Student: The target is an HTH arsR-type domain-containing protein from Candidatus Tenderia electrophaga: MKSLGDALFTKTQQKVLGLLFNQPKMSFYTTEIMQLVNMGRGTVSRELDRLVATGVLKVSKKGNQIHYQADLNCPIYSELKSIVQKLSDFEDKYKRTSAQGISQTALKKLIKTYRINRLSLFGSAARGELSEDSDIDLLIEFENGQAPSLGEMIKLKDKFSRLFNGRNVDIATPTILNNPYRRKAIEKDMEVLYAA

The starting binder is a nanobody, numbered sequentially along its chain: EVQLVESGGGLVQTGGSLRLSCTASGSIFSSFISGWYRQVPGTQYELVAGIRKSGSLIYEDSVKGRFTISRDNAKNTLYLQMNSLKPEDTGMYYCAGLRRSTLRASWGQGTQVTVSS

Computed backbone of the complex, before any changes:
């Protein structure tokens, strides 16, 4: 389906502007932007160059690296920021499920009840690529490596599903990391939600 | 919903030291990037020191060798050790962390650092 954003901006513009104008106080270098928006170097670099050349972004040099940031001096900075944030808020409502959107009180209760030592998000959710049909992938380390019974794991799965607004949740334990290829892939994208 | 609370700011003489702490109500500091930002009056915010998910450190050129960022993930705490302070280090210091899953940063309320000559 086409959205209002798609009618006005390319996908690349929406992703790059969305990143930089939703946290205009932060700056990023190219590889960080590539990772955060899940796009290739050529595509990202061309967009960044165009946005700098037109005064939408500014650069600063930090050591040997160039960082990009929304430019407060852009003549349409306030208008562009407002547009980008409104378009981003619409998309966020329907597509993202993160720790930002879940109850920290409920999370702490689950951690205590099930003796969780470490909880991490991985997969598409951790990359910010969650679709409406995607499952939430959790990596859970229990105290002393002792997972609950199968019946308790089913209950825990259901409770995490409620915490993630009814989305289906897949729970993995650290044994999934015994395969070095899975370990590398998971650790690259993994986002820690809790650690003792 | 994750709250960040800074502490450790204050008034210090040139050449002095301060240690800033930032405690989070939930885990944020092992995300994509976390760090300390300062606002120089009349300007945009600038990154002072940051820690990437990989553990890589970033420092603004003017603070290299003087400031040290670290974190304690078990305590949900981010630290900034500031040594050899100069008057130009004066400003409001904020901790922040960016989660890739939301593409949104969480920010503290800030702590004032004032370096007198």
């Amino acid at each position: 389906m086409k959205s209002l954003g798609d009618a006005l901006f390319t996908k690349t513009q929406q992703k790059v502007l969305g990143l930089l104008f939703n946290q205009p106080k932060m700056s990023f270098y190219t590889t960080e932007i590539m990772q955060l928006v899940n796009m290739g170097r050529g595509t990202v670099s061309r967009e960044l160059d165009r946005l700098v050349a037109t005064g939408v972004l500014k650069v600063s040099k930090k050591g040997n690296q160039i960082h990009y940031q929304a430019d407060l001096n852009c003549p349409i900075y306030s208008e562009l920021k407002s547009i980008v944030q409104k378009l981003s808020d619409f998309e966020d409502k329907y597509k993202r499920t993160s720790a930002q959107g879940i109850s920290q009180t409920a999370l702490k209760k689950l951690i205590k009840t099930y003796r969780i030592n470490r909880l991490s998000l991985f997969g598409s959710a951790a990359r910010g690529e969650l679709s409406e049909d995607s499952d939430i992938d959790l990596l859970i380390e229990f105290e002393n490596g002792q997972a609950p019974s199968l019946g308790e794991m089913i209950k825990l799965k259901d409770k995490f599903s409620r915490l993630f607004n009814g989305r289906n949740v897949d729970i993995a334990t650290p044994t999934i990391l015994n395969n070095p290829y899975r370990r590398k892939a998971i650790e690259k994208d993994m986002e820690v939600l809790y650690a003792a | 919903e994750v709250q960040l609370v800074e502490s450790g700011g204050g008034l210090v003489q040139t050449g002095g030291s301060l240690r800033l702490s930032c405690t989070a109500s939930g885990s944020i500091f092992s995300s994509f990037i976390s760090g300390w930002y300062r606002q120089v009056p009349g300007t945009q915010y600038e990154l002072v020191a940051g820690i990437r998910k990989s553990g890589s450190l970033i420092y603004e050129d003017s603070v290299k060798g003087r400031f040290t960022i670290s974190r304690d993930n078990a305590k949900n705490t981010l630290y900034l050790q500031m040594n050899s302070l100069k008057p130009e280090d004066t400003g409001m210091y904020y901790c922040a962390g960016l989660r890739r899953s939301t593409l949104r940063a969480s920010w503290g309320q800030g702590t004032q650092v004032t370096v007198s000559s």

Where do they meet?

Tutor: The nanobody's CDR3 lies against the target's Gln23, Met26, Phe28 and Leu36 and reaches toward Glu191. CDR1 and CDR2 meet the target's Glu32, while framework residues cover Lys25 and Met26. All structures and binding outcomes here are computed, not measured. Substituted residues always belong to the nanobody, and the partners they touch to the target.

Student: In CDR3, Arg100 forms a salt bridge with Asp189, hydrogen-bonds to Asn38 and the Gln35 backbone, and lies against Leu36 and Arg127. What does R100I do?

Tutor: Predicted affinity decreases. Isoleucine finds no lasting partner, the pose shifts, and contacts around the target's Met190 and Glu191 disappear. A short hydrocarbon probably cannot replace arginine's reach and polar bonds.

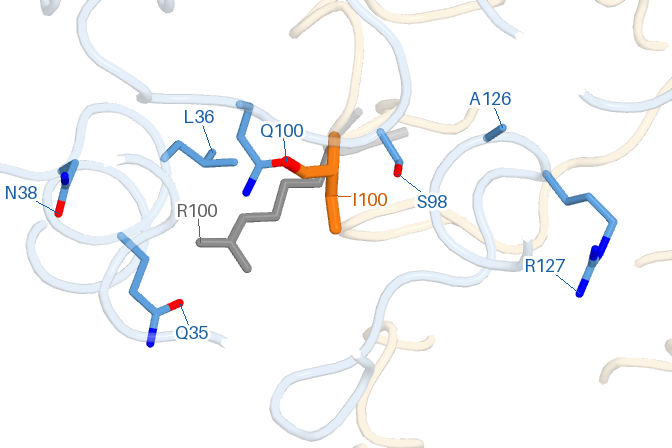
R100I near the target's Gln35, Leu36 and Asn38, with the old side chain gray, the new one orange and target residues blue. Throughout, dashed lines are the polar contacts of just the one model drawn; only those that persist from model to model count as bonds in the text.

Student: Arg104, also in CDR3, pairs with Asp92 and rests against Asn22 and Gln100. What about R104K?

Tutor: It comes out behind in the prediction. Lysine only grazes Gln23 and Asp89, and the nanobody's Arg100 loses contacts too. Positive charge alone seems insufficient to preserve this arrangement.

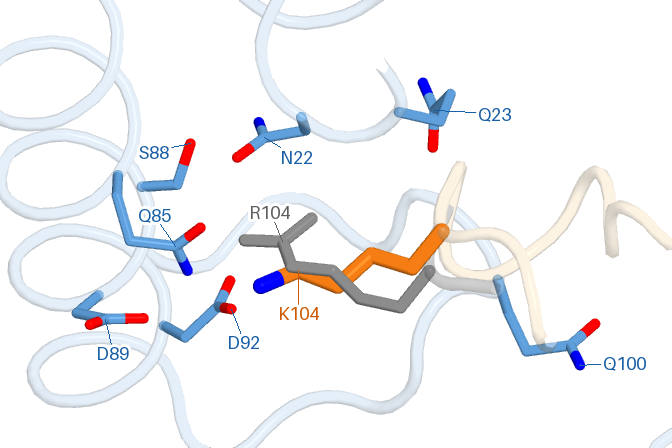
R104K beside the target's Asn22, Gln23 and Asp92.

Student: Phe32 in CDR1 sits against Glu32, Gln35 and Leu36, and Arg99 in CDR3 pairs with Glu191. How does F32H/R99I fare?

Tutor: Predicted binding is reduced. The pose moves, histidine keeps only Leu36, and isoleucine hardly reaches Glu191. Either substitution, or both, could be responsible.

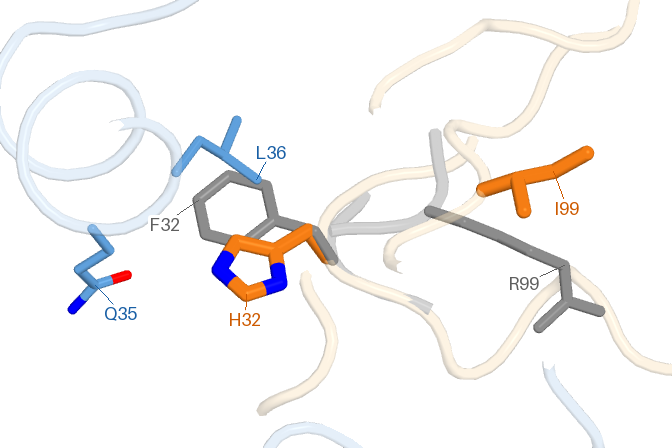
F32H/R99I by the target's Gln35 and Leu36, with the old binder laid onto the new pose.

Student: Leu103 in CDR3 leans on Leu36, and its backbone bonds to Gln23. What happens with L103Q?

Tutor: Predicted affinity increases, making this mutant the best design so far. Glutamine keeps the Gln23 bond and adds a hydrogen bond to the Leu36 backbone, while the nanobody's Leu98 gains contact with Gln23. The amide probably satisfies a backbone group that leucine could only cover.

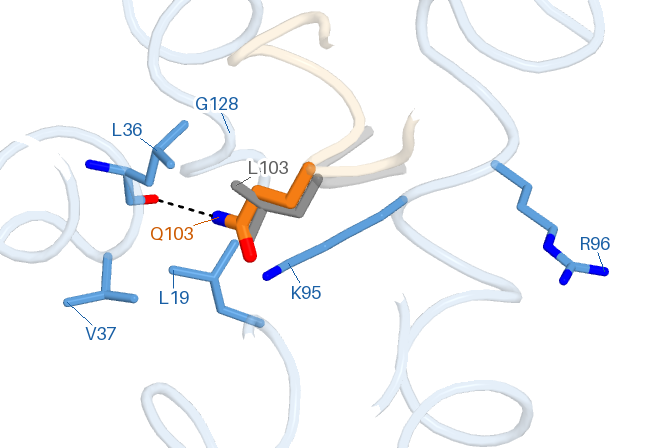
L103Q near the target's Leu19, Leu36 and Val37.

Student: Ile33 in CDR1 just brushes Glu32, and Ile58 in CDR2 brushes Tyr29 and Glu32. And I33K/I58R?

Tutor: Predicted binding is essentially unchanged, so neither is kept. Lys33 forms a salt bridge with Glu32, bonds to the Ser27 backbone and lies along Met26 and Phe28; Arg58 meets Tyr29. The nanobody's Ser101 loses a backbone bond to Ala126, but the contacts don't clearly explain the tie.

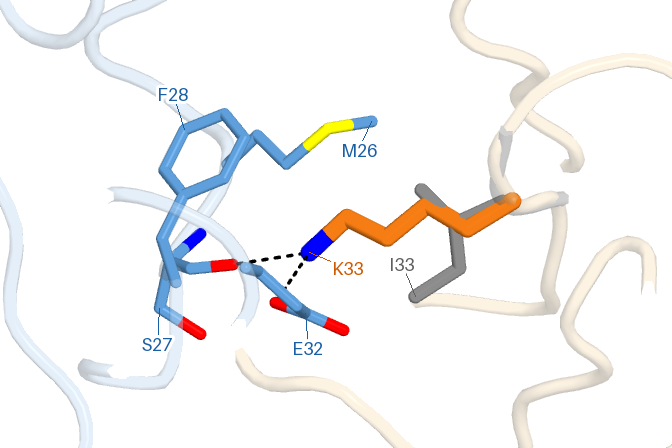
I33K among the target's Met26, Ser27, Phe28 and Glu32.

Student: Ser30 in CDR1 scarcely touches Val192. Does S30T matter?

Tutor: The prediction stays about level, and serine remains. Threonine is just as peripheral, so its extra methyl apparently has little to press against.

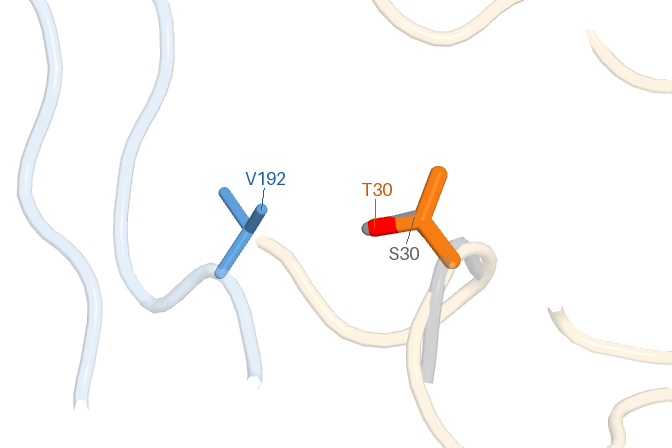
S30T beside the target's Val192.

Student: What about R100A, at the arginine that bonds to Gln35, Asn38 and Asp189?

Tutor: That mutant comes out behind in the prediction. Alanine only skims Leu36, Arg127 and their surroundings. Since both a small and a bulky nonpolar residue lose ground, the missing polar bonds are the likely cause.

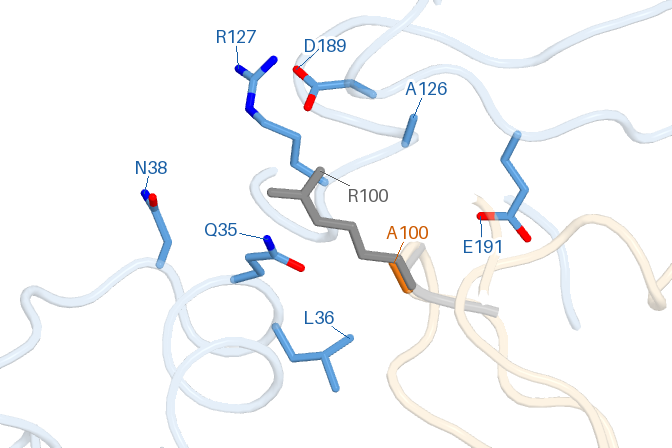
R100A near the target's Gln35, Asn38 and Asp189.

Student: The nanobody's Ser27, in CDR1, bonds to the Val192 backbone and contacts Leu193. What does S27N do?

Tutor: Predicted affinity hardly moves, so it isn't adopted. Asparagine retains Leu193 but drops the hydrogen bond, suggesting that bond contributes little.

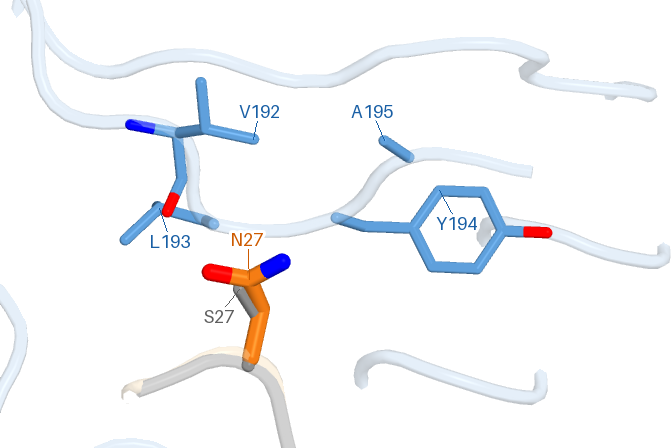
S27N by the target's Val192 and Leu193.

Student: Thr102 in CDR3 now makes only glancing contact with Ser98, Ala99 and Gln100. How about T102H?

Tutor: Predicted affinity decreases sharply. The pose shifts, histidine lies loosely near Asp92 and Lys95, and contacts with Met190, Glu191 and Leu193 are lost. Perhaps the ring doesn't fit the loop's original path.

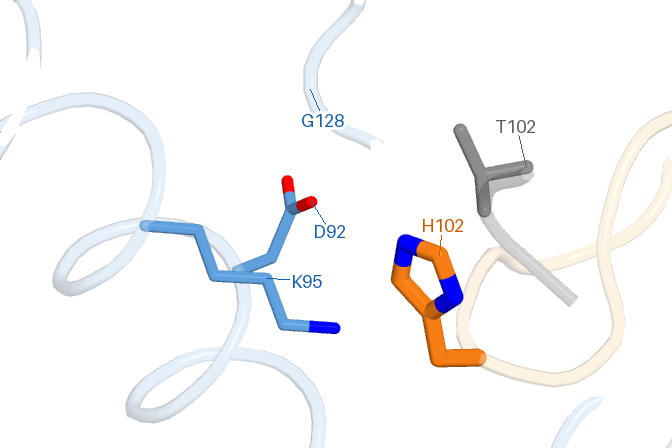
T102H near the target's Asp92 and Lys95, with the old binder laid onto the new pose.

Student: With Phe32 resting on Glu32, Gln35 and Leu36, what follows from F32Y?

Tutor: Predicted binding is reduced, although tyrosine keeps those neighbors and adds a hydrogen bond to Gln35. The contacts don't explain this; possibly the hydroxyl gives up more in leaving water than it recovers.

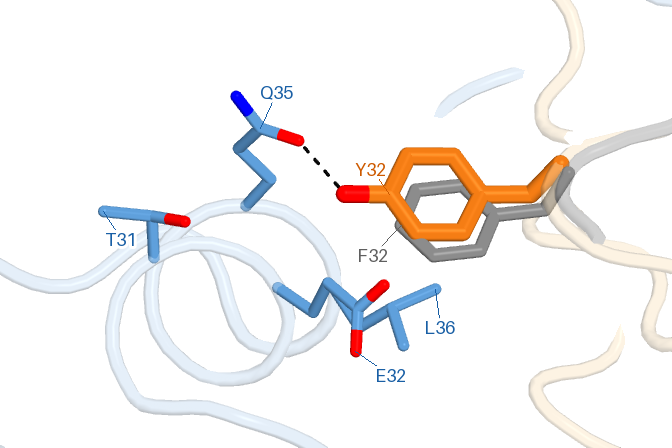
F32Y against the target's Glu32, Gln35 and Leu36.

Student: Ile33 still only brushes Glu32, and Leu98 in CDR3 contacts Gln23, Met26, Phe28 and Leu36. What about I33K/L98F?

Tutor: The pair comes out ahead in the prediction and joins L103Q in the best design so far. Lys33 again engages Glu32 and the Ser27 backbone. Phe98 keeps leucine's partners and reaches Leu19, plausibly filling this largely hydrophobic patch better. Neither substitution appears alone, so the credit cannot be divided.

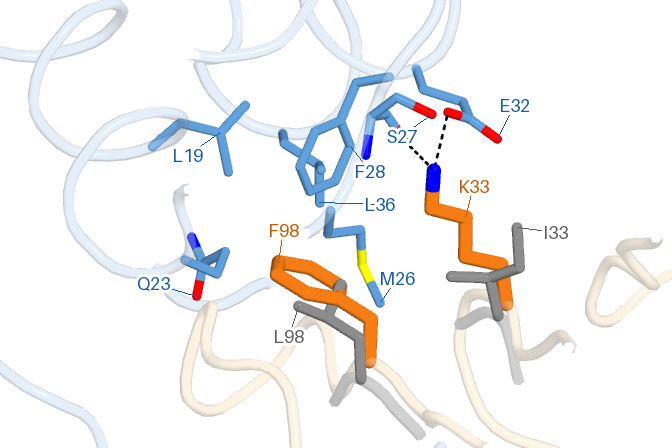
I33K/L98F around the target's Leu19, Met26, Phe28, Glu32 and Leu36.

Student: Arg99 still has its salt bridge with Glu191. What is the effect of R99N?

Tutor: Predicted binding is improved, and the best design so far takes on R99N. Yet asparagine has no stable partner, and CDR1 loses its contacts with Glu191, Val192 and Leu193. The contacts don't account for the gain, though that stretch of the target seems dispensable in this design.

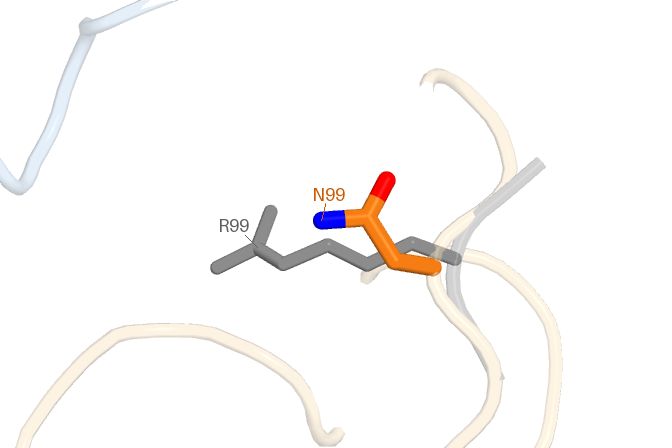
R99N, with the old binder laid onto the new pose and no target residue close enough to draw.

Student: Ala96 in CDR3 grazes Met26. Arg104 now rests on Asn22, close to the like charge of Lys95. How does A96V/R104V do?

Tutor: It falls far behind in the prediction. Val96 presses on Met26, Val104 scarcely reaches Gln23, and the nanobody's Phe32 and Lys33 lose packing. Crowding at Met26 could be the cause, as could losing the arginine.

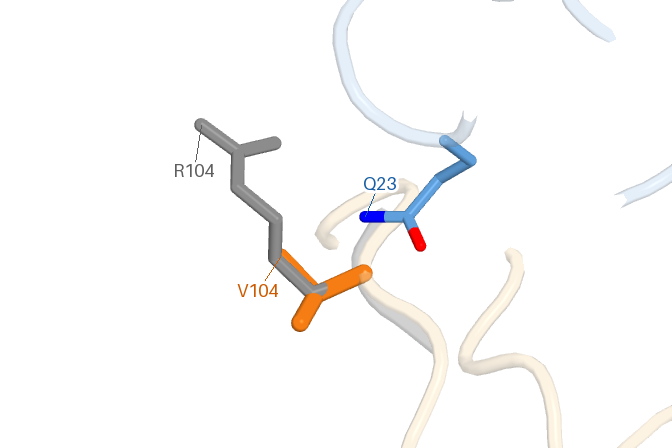
R104V near the target's Gln23, with the old binder laid onto the new pose.

Student: And R104K in this background, with the arginine beside Asn22 and Lys95?

Tutor: This time predicted binding is about the same, and arginine stays. Lysine again only brushes Gln23. Arg104 no longer has its Asp92 salt bridge to lose, which may be why the same substitution matters less.

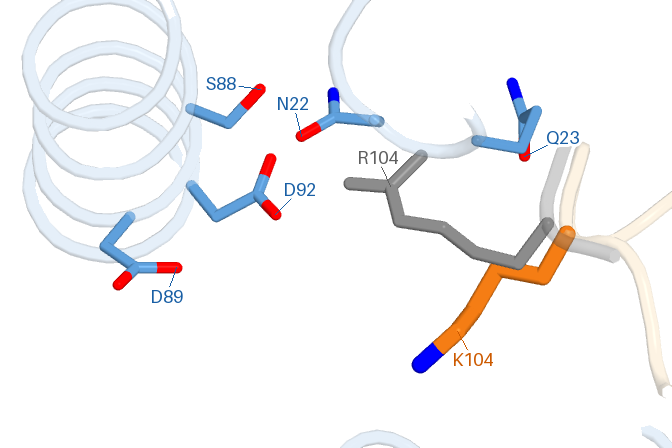
R104K near the target's Asn22, Gln23 and Asp92.

Student: Ala105 in CDR3 nestles against Gln23 and Met26, its backbone bonded to Gln23. What about A105H?

Tutor: Predicted affinity drops steeply. No reliable binding arrangement emerges, so there are no new contacts to trust. A ring probably cannot fit where the backbone approaches the target so closely.

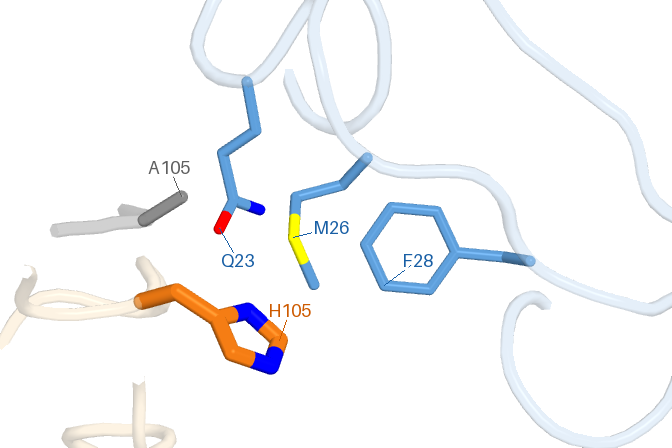
A105H by the target's Gln23, Met26 and Phe28.

Student: Ser101 in CDR3 now bonds through its backbone to Arg96. What does S101R change?

Tutor: Predicted binding is effectively unchanged, and serine is retained. Arginine settles on no partner, suggesting that neither the old bond nor the added charge counts for much.

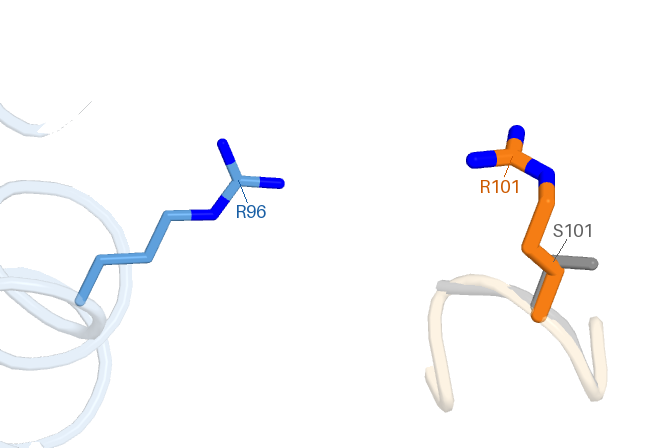
S101R near the target's Arg96.

Student: Arg52 in CDR2 lies against Tyr29 and pairs with Glu32, while Arg104 rests on Asn22. How does R52K/R104H compare?

Tutor: Predicted affinity decreases. Lys52 keeps Tyr29 and hydrogen-bonds to it but lacks the Glu32 salt bridge, and His104 hardly touches Gln23. The missing bridge is a plausible cause, but the two effects cannot be separated.

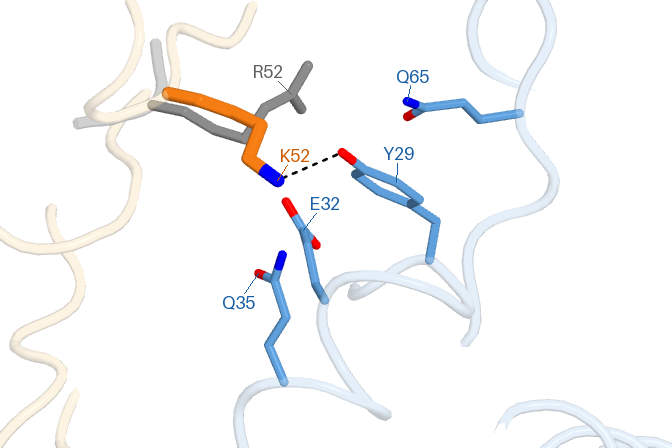
R52K beside the target's Tyr29 and Glu32.

Student: Which design is best overall?

Tutor: The one carrying I33K/L98F/R99N/L103Q, which is far ahead of the start in predicted binding and has a confidently modelled interface: EVQLVESGGGLVQTGGSLRLSCTASGSIFSSFKSGWYRQVPGTQYELVAGIRKSGSLIYEDSVKGRFTISRDNAKNTLYLQMNSLKPEDTGMYYCAGFNRSTQRASWGQGTQVTVSS

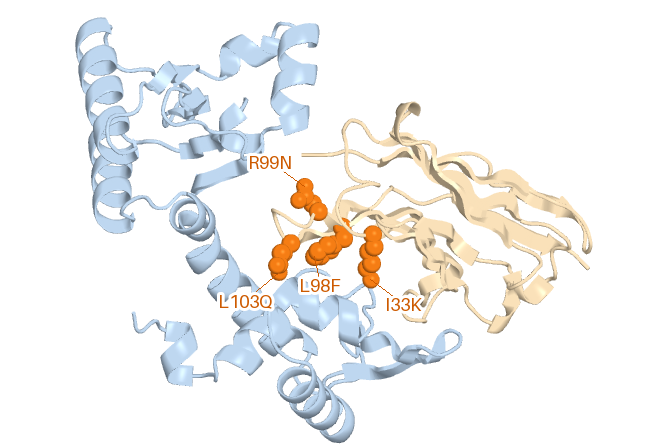
The whole final complex, with the target pale blue, the binder pale orange and side chains that differ from the start as orange spheres.

Student: So what does this target want from a binder?

Tutor: The predictions favor hydrophobic cover for the target's Leu19, Met26, Phe28 and Leu36, supplied by the nanobody's Phe98 and Phe32, with framework Tyr37 and Trp107 over Met26. Alongside, they favor long, positive side chains, Lys33 and Arg52, facing the target's Glu32, although the evidence for positions 33, 52 and 98 comes from paired substitutions.

The target's backbone at Gln35 and Leu36 suits long hydrogen-bond donors, here the nanobody's Arg100 and Gln103. Position 105 appears to need a small side chain so its backbone can reach the target's Gln23. Asparagine is preferred to arginine at 99, no replacement beats arginine at 104, and the changes at 27, 30 and 101 make little difference.

The predictions argue against histidine at 102 or 105, nonpolar residues at 100, and tyrosine at 32. They also warn against judging by polar bonds alone: a mutant can gain a hydrogen bond and fall behind, or lose a salt bridge and come out ahead.